User: What is the target, and where does the binder sit?

Advisor: It is the GntR-type helix-turn-helix domain of NagR, a transcriptional repressor from Bacillus subtilis. The binder, an antibody Fv, is modelled against helices and adjoining loops that mix hydrophobic and polar side chains.

User: Here are the sequences.

Target: IPIYYQIMEQLKTQIKNGELQPDMPLPSEREYAEQFGISRMTVRQALSNLVNEGLLYRLKGRGTFVSKP

Starting Fv: VH: QVQLQQSGPRLVRPSQTLSLTCAISGDSVSSFNPHWSWIRQSPSRGLEWLGRTRRISKWVNDYAVSVKSRITVNPDTSRNQFTLQLNSVTPEDTALYYCARLVQILSPGGKPYFDYWGQGTLVTVSS VL: QSALTQPASVSGSPGQSITISCTGTSSDIGDNDGVNWYQQHPDKAPKVLLYEVSRRRSGVSSRFSGSKSGNTASLTISGLQAEDQADYHCSSFVDKNTIVFGGGTKLTVL

Co-folded model of the target and the binder:
């Protein structure tokens, strides 16, 4: 199972459970990459997919945030 | 959904090795976020974290200082389980042993907590 | 490494509020948001109530709240109910790879 998919599922679970609250910023791609021990591009793929699903949103130059329900 | 099922002997003689197994369903031992941990509990010491294994780019193990010289935690990806081995046990190692999943919160500066626990195994160390 | 200090027992009557303390060092509590609270009923595994000092796990009643001041974290249970009778454990995630627990507190509902 691809690592970017595992990241997506972990984020979805924590959003659903309220551990990641709406409008809070997520760590940077670099911070996640260091935490997971993986490439920044793999993290970016996961985050971009969740933005496309509407669970996250980006503010240009400010980062990635959890969407409101 | 995630369940941790423990197995192993309940009586171990002093100086021998205590070995316990934790079988995982609803998750994979090789998942990137969780730390697969062992914790024990006794009336005199309460809850005591013993150690963990986790898979990031490679397997990483961390152990409590109090047991570091005697403990090994091993993943088994083929059986989707992880084990505790504690060498050279004494009666002071008598305790209720738990396996547990520790997960990291994926927020800035997020901290981990134990979200699923096994059922517990009471291990008695005596002659 | 230091143990977290909790009272051995507390008691309260139904409907009252009670508070359980958890004291450590600045690295354990004061400067550390990795403080968690676990509830343990007899013959059961612990269950997380609060994480990151004050955040409730999904499905945990709003009667459970947490805070910290200085080197002491606190769990407050309001509107005490019979099912709240259990052992309560605090923990802290220290040095990015170590977990320490308090000694545990037995709550008796009178």
């Amino acid at each position: 199972i691809p690592i970017y998919y595992q990241i997506m599922e972990q984020l979805k679970t924590q959003i659903k459970n309220g551990e990641l609250q709406p409008d809070m910023p997520l760590p940077s791609e670099r911070e996640y990459a260091e935490q997971f021990g993986i490439s920044r591009m793999t993290v970016r793929q996961a985050l971009s997919n969740l933005v496309n699903e509407g669970l996250l949103y980006r503010l240009k130059g400010r980062g990635t945030f959890v969407s409101k329900p | 959904q995630v369940q941790l099922q423990q197995s192993g002997p309940r009586l171990v003689r002093p100086s021998q090795t205590l070995s316990l197994t934790c079988a995982i369903s609803g998750d994979s031992v090789s998942s990137f976020n969780p730390h697969w941990s062992w914790i024990r509990q006794s009336p005199s010491r309460g809850l005591e974290w013993l150690g963990r294994t986790r898979r990031i780019s490679k397997w990483v193990n961390d152990y409590a200082v109090s047991v570091k010289s005697r403990i090994t935690v091993n993943p088994d990806t083929s059986r989707n389980q992880f084990t505790l081995q504690l060498n050279s046990v004494t009666p002071e190692d008598t305790a209720l042993y738990y396996c547990a999943r520790l997960v990291q919160i994926l927020s800035p500066g997020g901290k981990p907590y134990f979200d699923y626990w096994g059922q517990g195994t009471l291990v008695t160390v005596s002659s | 490494q230091s143990a977290l200090t909790q009272p051995a027992s507390v008691s309260g009557s139904p409907g009252q509020s009670i508070t359980i303390s958890c004291t450590g060092t600045s690295s354990d509590i004061g400067d550390n948001d990795g403080v968690n609270w676990y509830q343990q009923h007899p013959d059961k595994a612990p269950k997380v109530l609060l994480y990151e000092v004050s955040r409730r796990r999904s499905g945990v009643s709003s009667r459970f709240s947490g805070s910290k001041s200085g080197n002491t974290a606190s769990l407050t249970i309001s509107g005490l109910q019979a099912e709240d009778q259990a052992d309560y454990h605090c923990s802290s995630f220290v040095d990015k790879n170590t977990i320490v627990f308090g000694g545990g507190t037995k709550l008796t509902v009178l």

How should I read the comparisons?

Advisor: All structures and outcomes here are predictions from a model, untested by experiment. Each candidate is compared with the reference, the best design so far. H: and L: mark the binder's heavy and light chains, and unprefixed residues are the target's. Numbering runs sequentially along each chain.

User: What do H:I56Y, H:Y113R and L:R57H do together?

Advisor: They are predicted to be tolerated, and the reference stays. L:H57 loses the salt bridge to E19, while H:R113 forms one in place of a hydrogen bond, so the charges may compensate. H:Y56 rests against F36, as the isoleucine does.

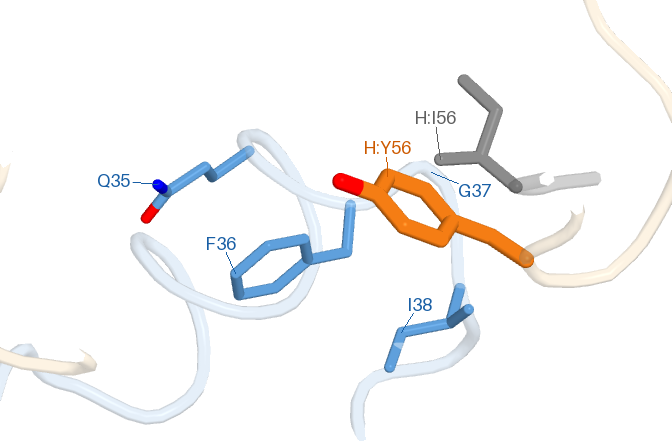
H:I56Y near Q35, F36, G37 and I38, with the old side chain gray, the new one orange and target residues blue. Here and below, any dashes link polar atoms that lie close in one sampled model; the discussion ignores those that don't recur across predictions.

User: What about H:I56A alone?

Advisor: It ranks about the same and is not kept. Alanine only grazes F36, suggesting that the isoleucine's packing there contributes little.

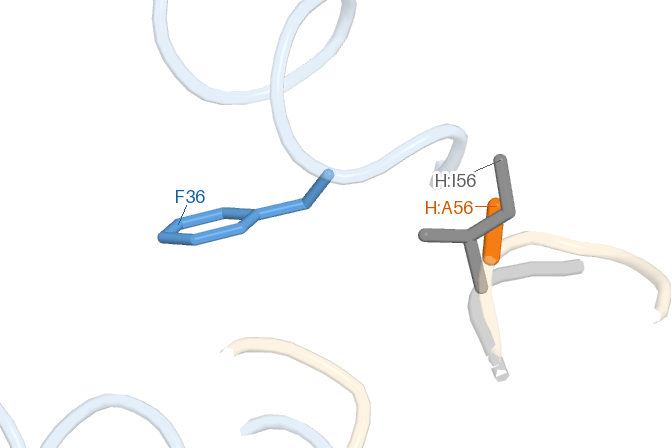
H:I56A beside F36.

User: And L:R57P?

Advisor: Predicted affinity is essentially unchanged, so the reference stands. The E19 salt bridge disappears, while H:N33 and H:S57 gain backbone hydrogen bonds to Q10 and F36, respectively. That bridge appears dispensable.

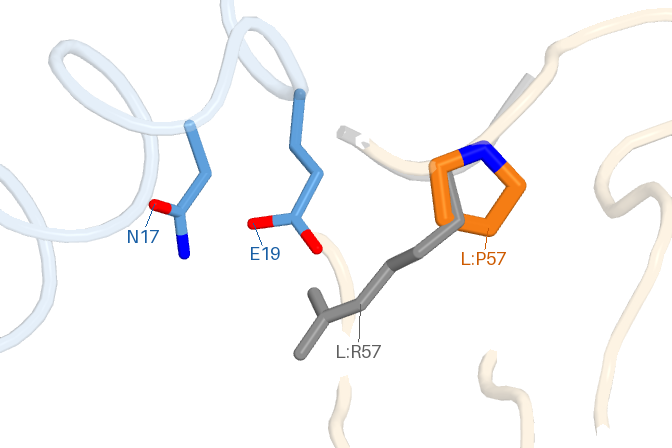
L:R57P near N17 and E19.

User: How does the framework swap L:Y51H fare?

Advisor: It ranks level with the reference and is set aside. The smaller ring hardly reaches E19, and a hydrogen bond to Q10 passes from H:N33 to the backbone of H:F32.

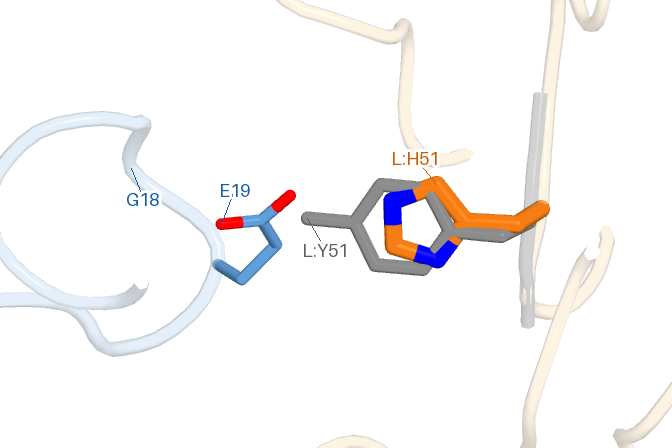
L:Y51H near G18 and E19.

User: What about H:L102E with H:S107A?

Advisor: This candidate ranks worse. Neither position has much target contact before or after, but H:Q104 loses its backbone hydrogen bond to Q14, and H:L106 its packing against Q10 and Q14. The pair may shift CDR-H3 indirectly.

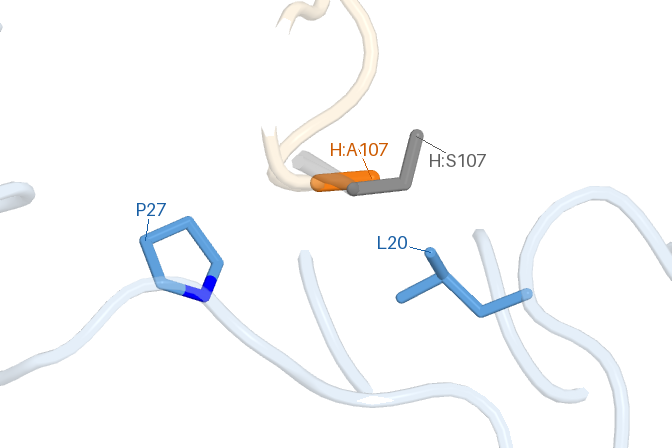
H:S107A near L20 and P27.

User: And H:S31K, H:P108A and L:R57P?

Advisor: Predicted affinity is lower, and no reliable pose emerges. L:R57P is tolerated alone, which casts suspicion on the lysine near Q6 or the loss of proline packing along P25, L26 and P27.

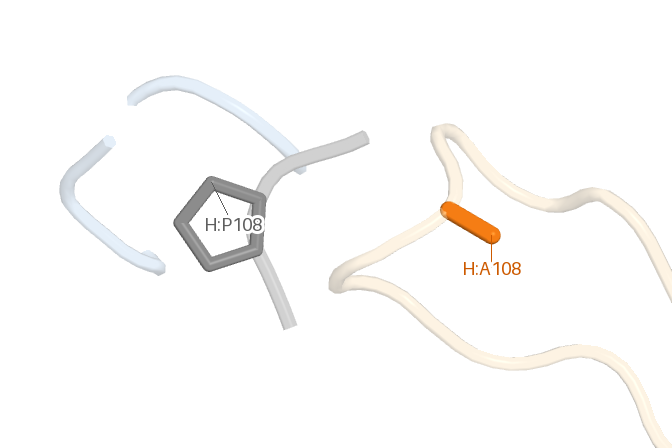
H:P108A, with the old binder overlaid on the new pose and no target residue close enough to draw.

User: What happens with H:L106Y, H:P108F and L:R57T?

Advisor: The candidate ranks far worse and cannot be placed confidently. In the reference, H:L106 nestles among Q10, L11, Q14, Y32 and F36. Two new aromatic rings might crowd the loop tip, though no swap is isolated.

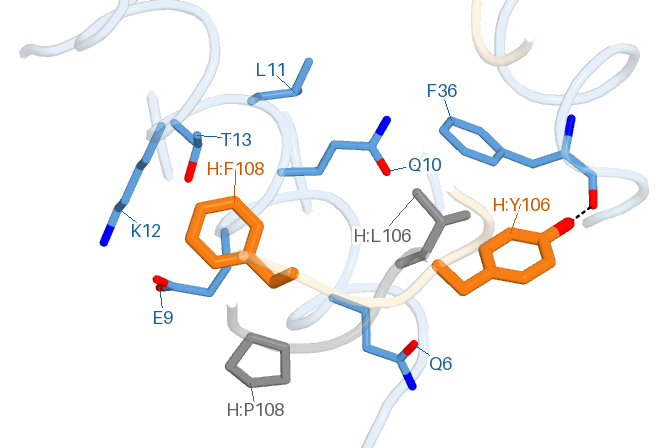
H:L106Y and H:P108F near Q6, Q10, L11 and F36, with the old binder overlaid on the new pose.

User: How about H:L106W, H:P108I and L:S58Q?

Advisor: The combination is predicted to be damaging. Tryptophan keeps the leucine's contacts, adding I7 and a hydrogen bond to Q10, and isoleucine preserves the proline's packing. However, L:Q58 only brushes N17, and L:Y51 and L:R55 stop packing against E19. Accommodating a bulkier tip may cost light-chain contact.

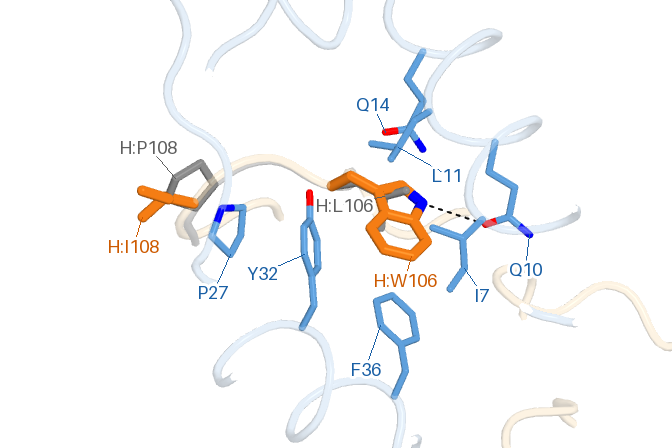
H:L106W and H:P108I among I7, Q10, L11, Q14, P27, Y32 and F36.

User: And H:I105Q with H:P108Y?

Advisor: These are predicted to be tolerated, without displacing the reference. H:Q105 still lies against E19. H:Y108 contacts L26 and P27 and forms a backbone hydrogen bond with P25, perhaps offsetting lost light-chain contacts at G18 and E19. An aromatic ring can therefore fit here.

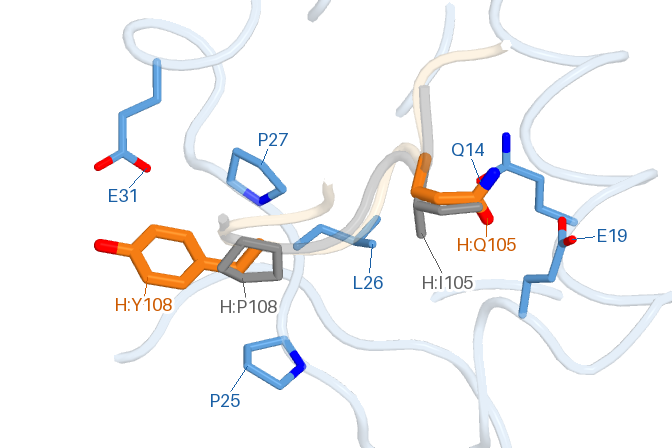
H:P108Y and H:I105Q near Q14, E19, P25, L26, P27 and E31.

User: What do H:L106M, L:Y51N and L:R55D give?

Advisor: They rank lower, with no dependable pose. In the reference, L:R55 hydrogen-bonds to the backbone of G18 and E19. Aspartate cannot donate those bonds and may repel E19, but altered packing from the other swaps could also matter.

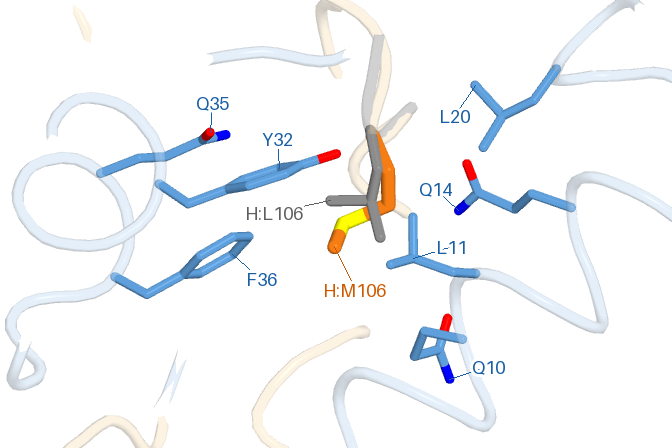
H:L106M near Q10, L11, Q14, Y32 and F36.

User: What about H:S31L, H:H35L and L:F93Y?

Advisor: This candidate ranks slightly higher and becomes the reference. H:L31 packs against Q6, which serine scarcely reaches, and H:N33 gains a backbone hydrogen bond to Q10. The other two positions make no stable target contact, though they could help by shaping the loops.

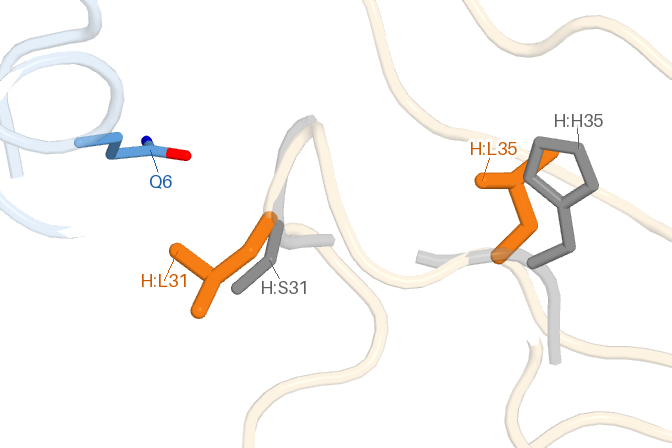
H:S31L and H:H35L, shown with Q6.

User: And H:F32E with H:S107Y?

Advisor: The ranking hardly moves, and neither swap is kept. The pose changes, though. H:E32 contacts only I3, giving up phenylalanine's hold on Q6, I7, Q10 and F36. H:Y107 now engages Q10 and Q14, which may compensate.

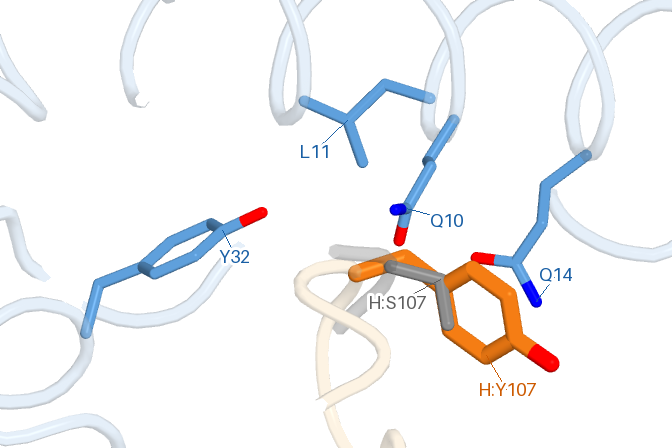
H:S107Y near Q10, L11, Q14 and Y32, with the old binder overlaid on the new pose.

User: What does H:F32D do alone?

Advisor: Predicted affinity is far lower, and the pose becomes uncertain. A short, charged side chain probably cannot replace a ring against hydrophobic I7 and F36. Glutamate also loses that packing, and is tolerated with a second swap and a different pose.

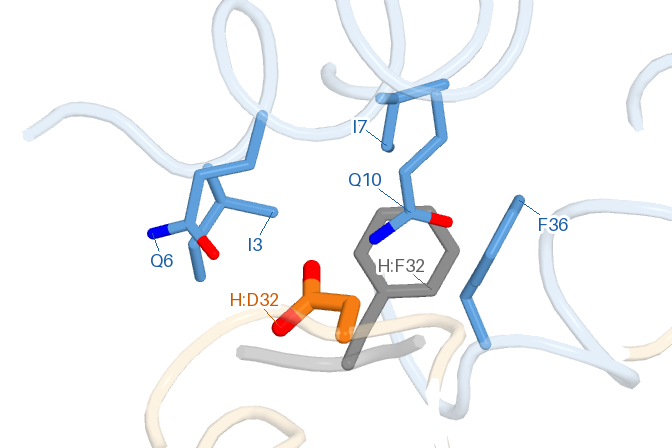
H:F32D near I3, Q6, I7, Q10 and F36.

User: How about H:I56A with H:V103Y?

Advisor: The pair ranks better and is carried forward. Where valine only skims Q14, H:Y103 hydrogen-bonds to Q14 and E19 and leans on E19. H:R54 gains a bond to the F36 backbone, while H:Y113 loses its bond to E19. Since H:I56A alone is neutral in the starting design, tyrosine's reach and hydroxyl are the likelier cause.

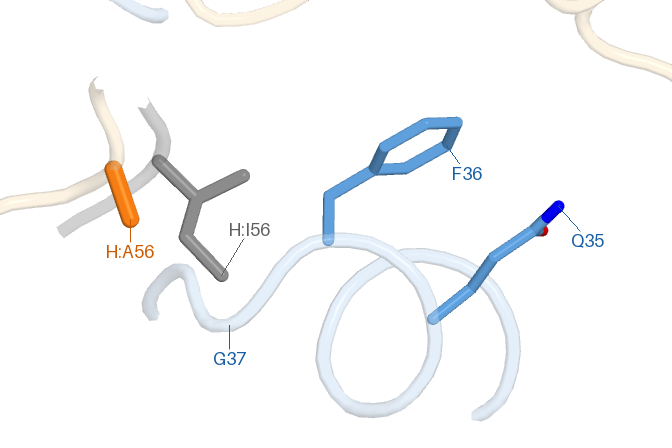
H:I56A near Q35, F36 and G37.

User: And H:I105S?

Advisor: It is predicted to be advantageous, making this the new reference. Serine trades packing against E19 and L20 for a hydrogen bond to Q14, and H:Y103 gains one to Q10. A small polar residue seems to let the loop settle against these glutamines.

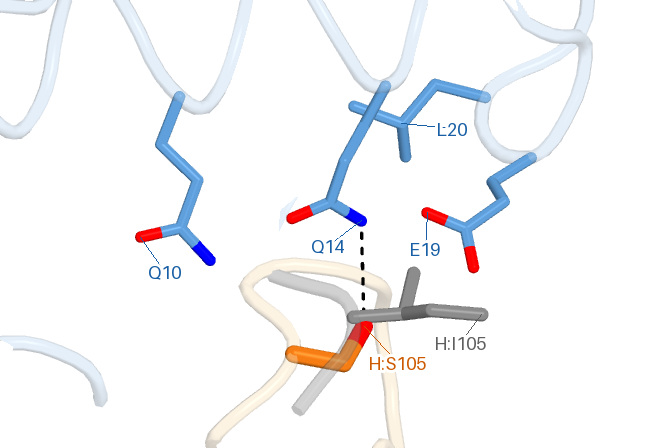
H:I105S near Q10, Q14, E19 and L20.

User: What about H:P108K?

Advisor: It ranks about the same, so proline stays. Proline contacts M24 and P27, whereas lysine lies along P25, L26 and P27 and forms a salt bridge with E31. Lost hydrogen bonds from H:R54 to F36 and H:Y103 to Q10 may cancel that gain.

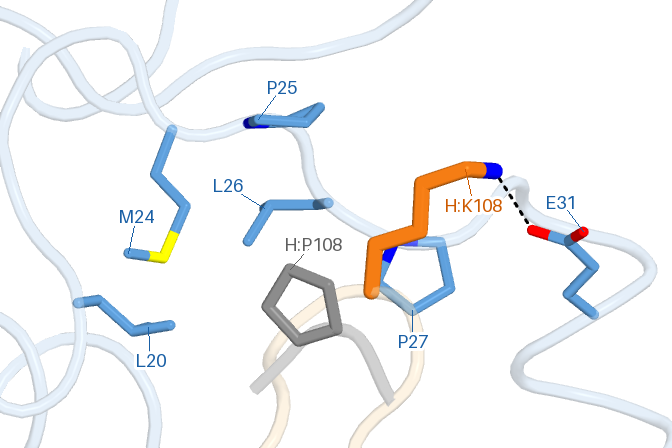
H:P108K near M24, P25, L26, P27 and E31.

User: What happens with H:A56Y, H:S57L and H:L106S?

Advisor: They are predicted to be severely damaging, leaving no trustworthy pose. Serine probably cannot fill the leucine's place among I7, L11, Y32 and F36, although the extra CDR-H2 bulk near G37 may contribute.

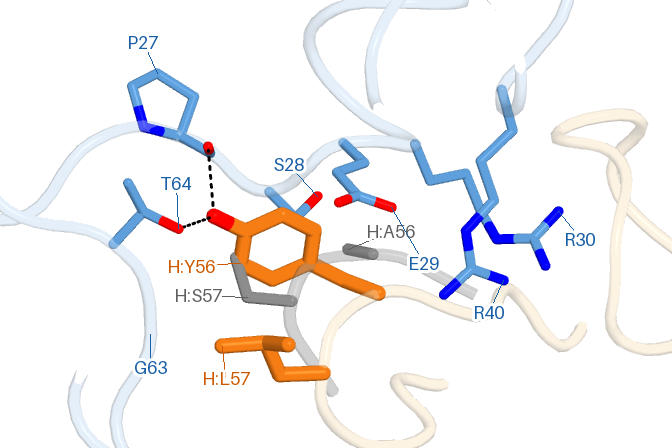
H:A56Y and H:S57L near P27, S28, E29, R30 and R40, with the old binder overlaid on the new pose.

User: And H:L31K, H:S105I and L:Y93F?

Advisor: This candidate ranks lower. H:K31 still meets Q6, and L:F93 has no lasting target contact. H:I105 returns to E19 and L20, forfeiting serine's bond to Q14, and H:Y103 loses its bond to Q10. Undoing H:I105S plausibly explains at least part of the decline.

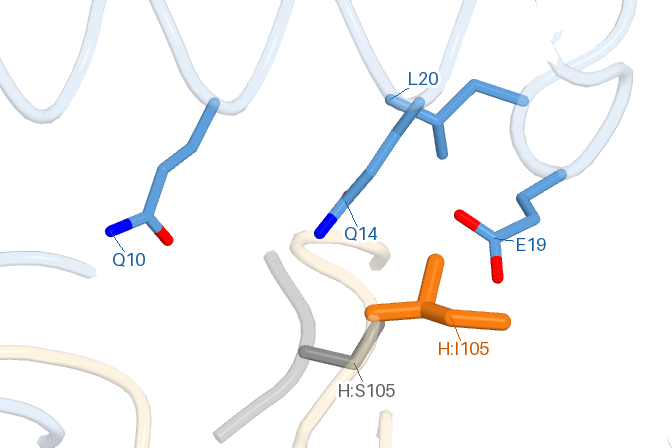
H:S105I near Q10, Q14, E19 and L20.

User: Which design is best overall?

Advisor: The one carrying H:S31L, H:H35L, H:I56A, H:V103Y, H:I105S and L:F93Y. It ranks far better than the start, and its interface is predicted with moderate confidence.

Its sequence: VH: QVQLQQSGPRLVRPSQTLSLTCAISGDSVSLFNPLWSWIRQSPSRGLEWLGRTRRASKWVNDYAVSVKSRITVNPDTSRNQFTLQLNSVTPEDTALYYCARLYQSLSPGGKPYFDYWGQGTLVTVSS VL: QSALTQPASVSGSPGQSITISCTGTSSDIGDNDGVNWYQQHPDKAPKVLLYEVSRRRSGVSSRFSGSKSGNTASLTISGLQAEDQADYHCSSYVDKNTIVFGGGTKLTVL

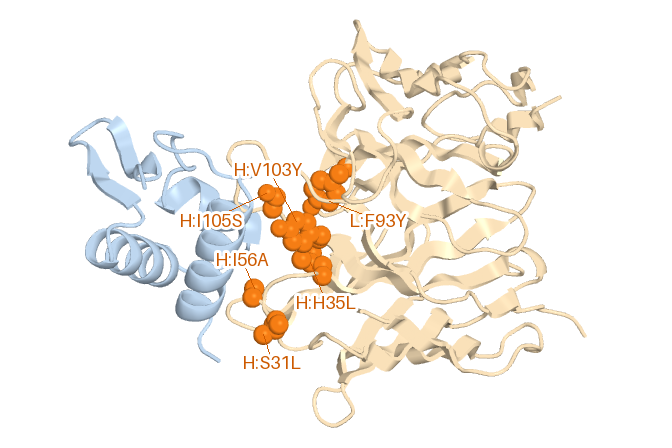
The whole final complex, with the target pale blue, the binder pale orange and side chains that differ from the start as orange spheres.

User: What does this target want from a binder?

Advisor: The predictions favor hydrophobic heavy-chain anchors: H:F32 against I3, Q6, I7 and F36, and H:L106 among I7, L11, Y32 and F36. Beside them, they favor hydrogen-bonding side chains facing Q10 and Q14, most clearly the small H:S105 and probably the longer H:Y103. H:L31 against Q6 may add a little.

There is latitude at H:56 and H:108, and the salt bridges to E19 and E31 show no clear net benefit. The predictions argue against aspartate at H:32 and against restoring isoleucine at H:105. They also favor leaving H:L106 alone, since every candidate replacing it ranks lower, though each carries other swaps too.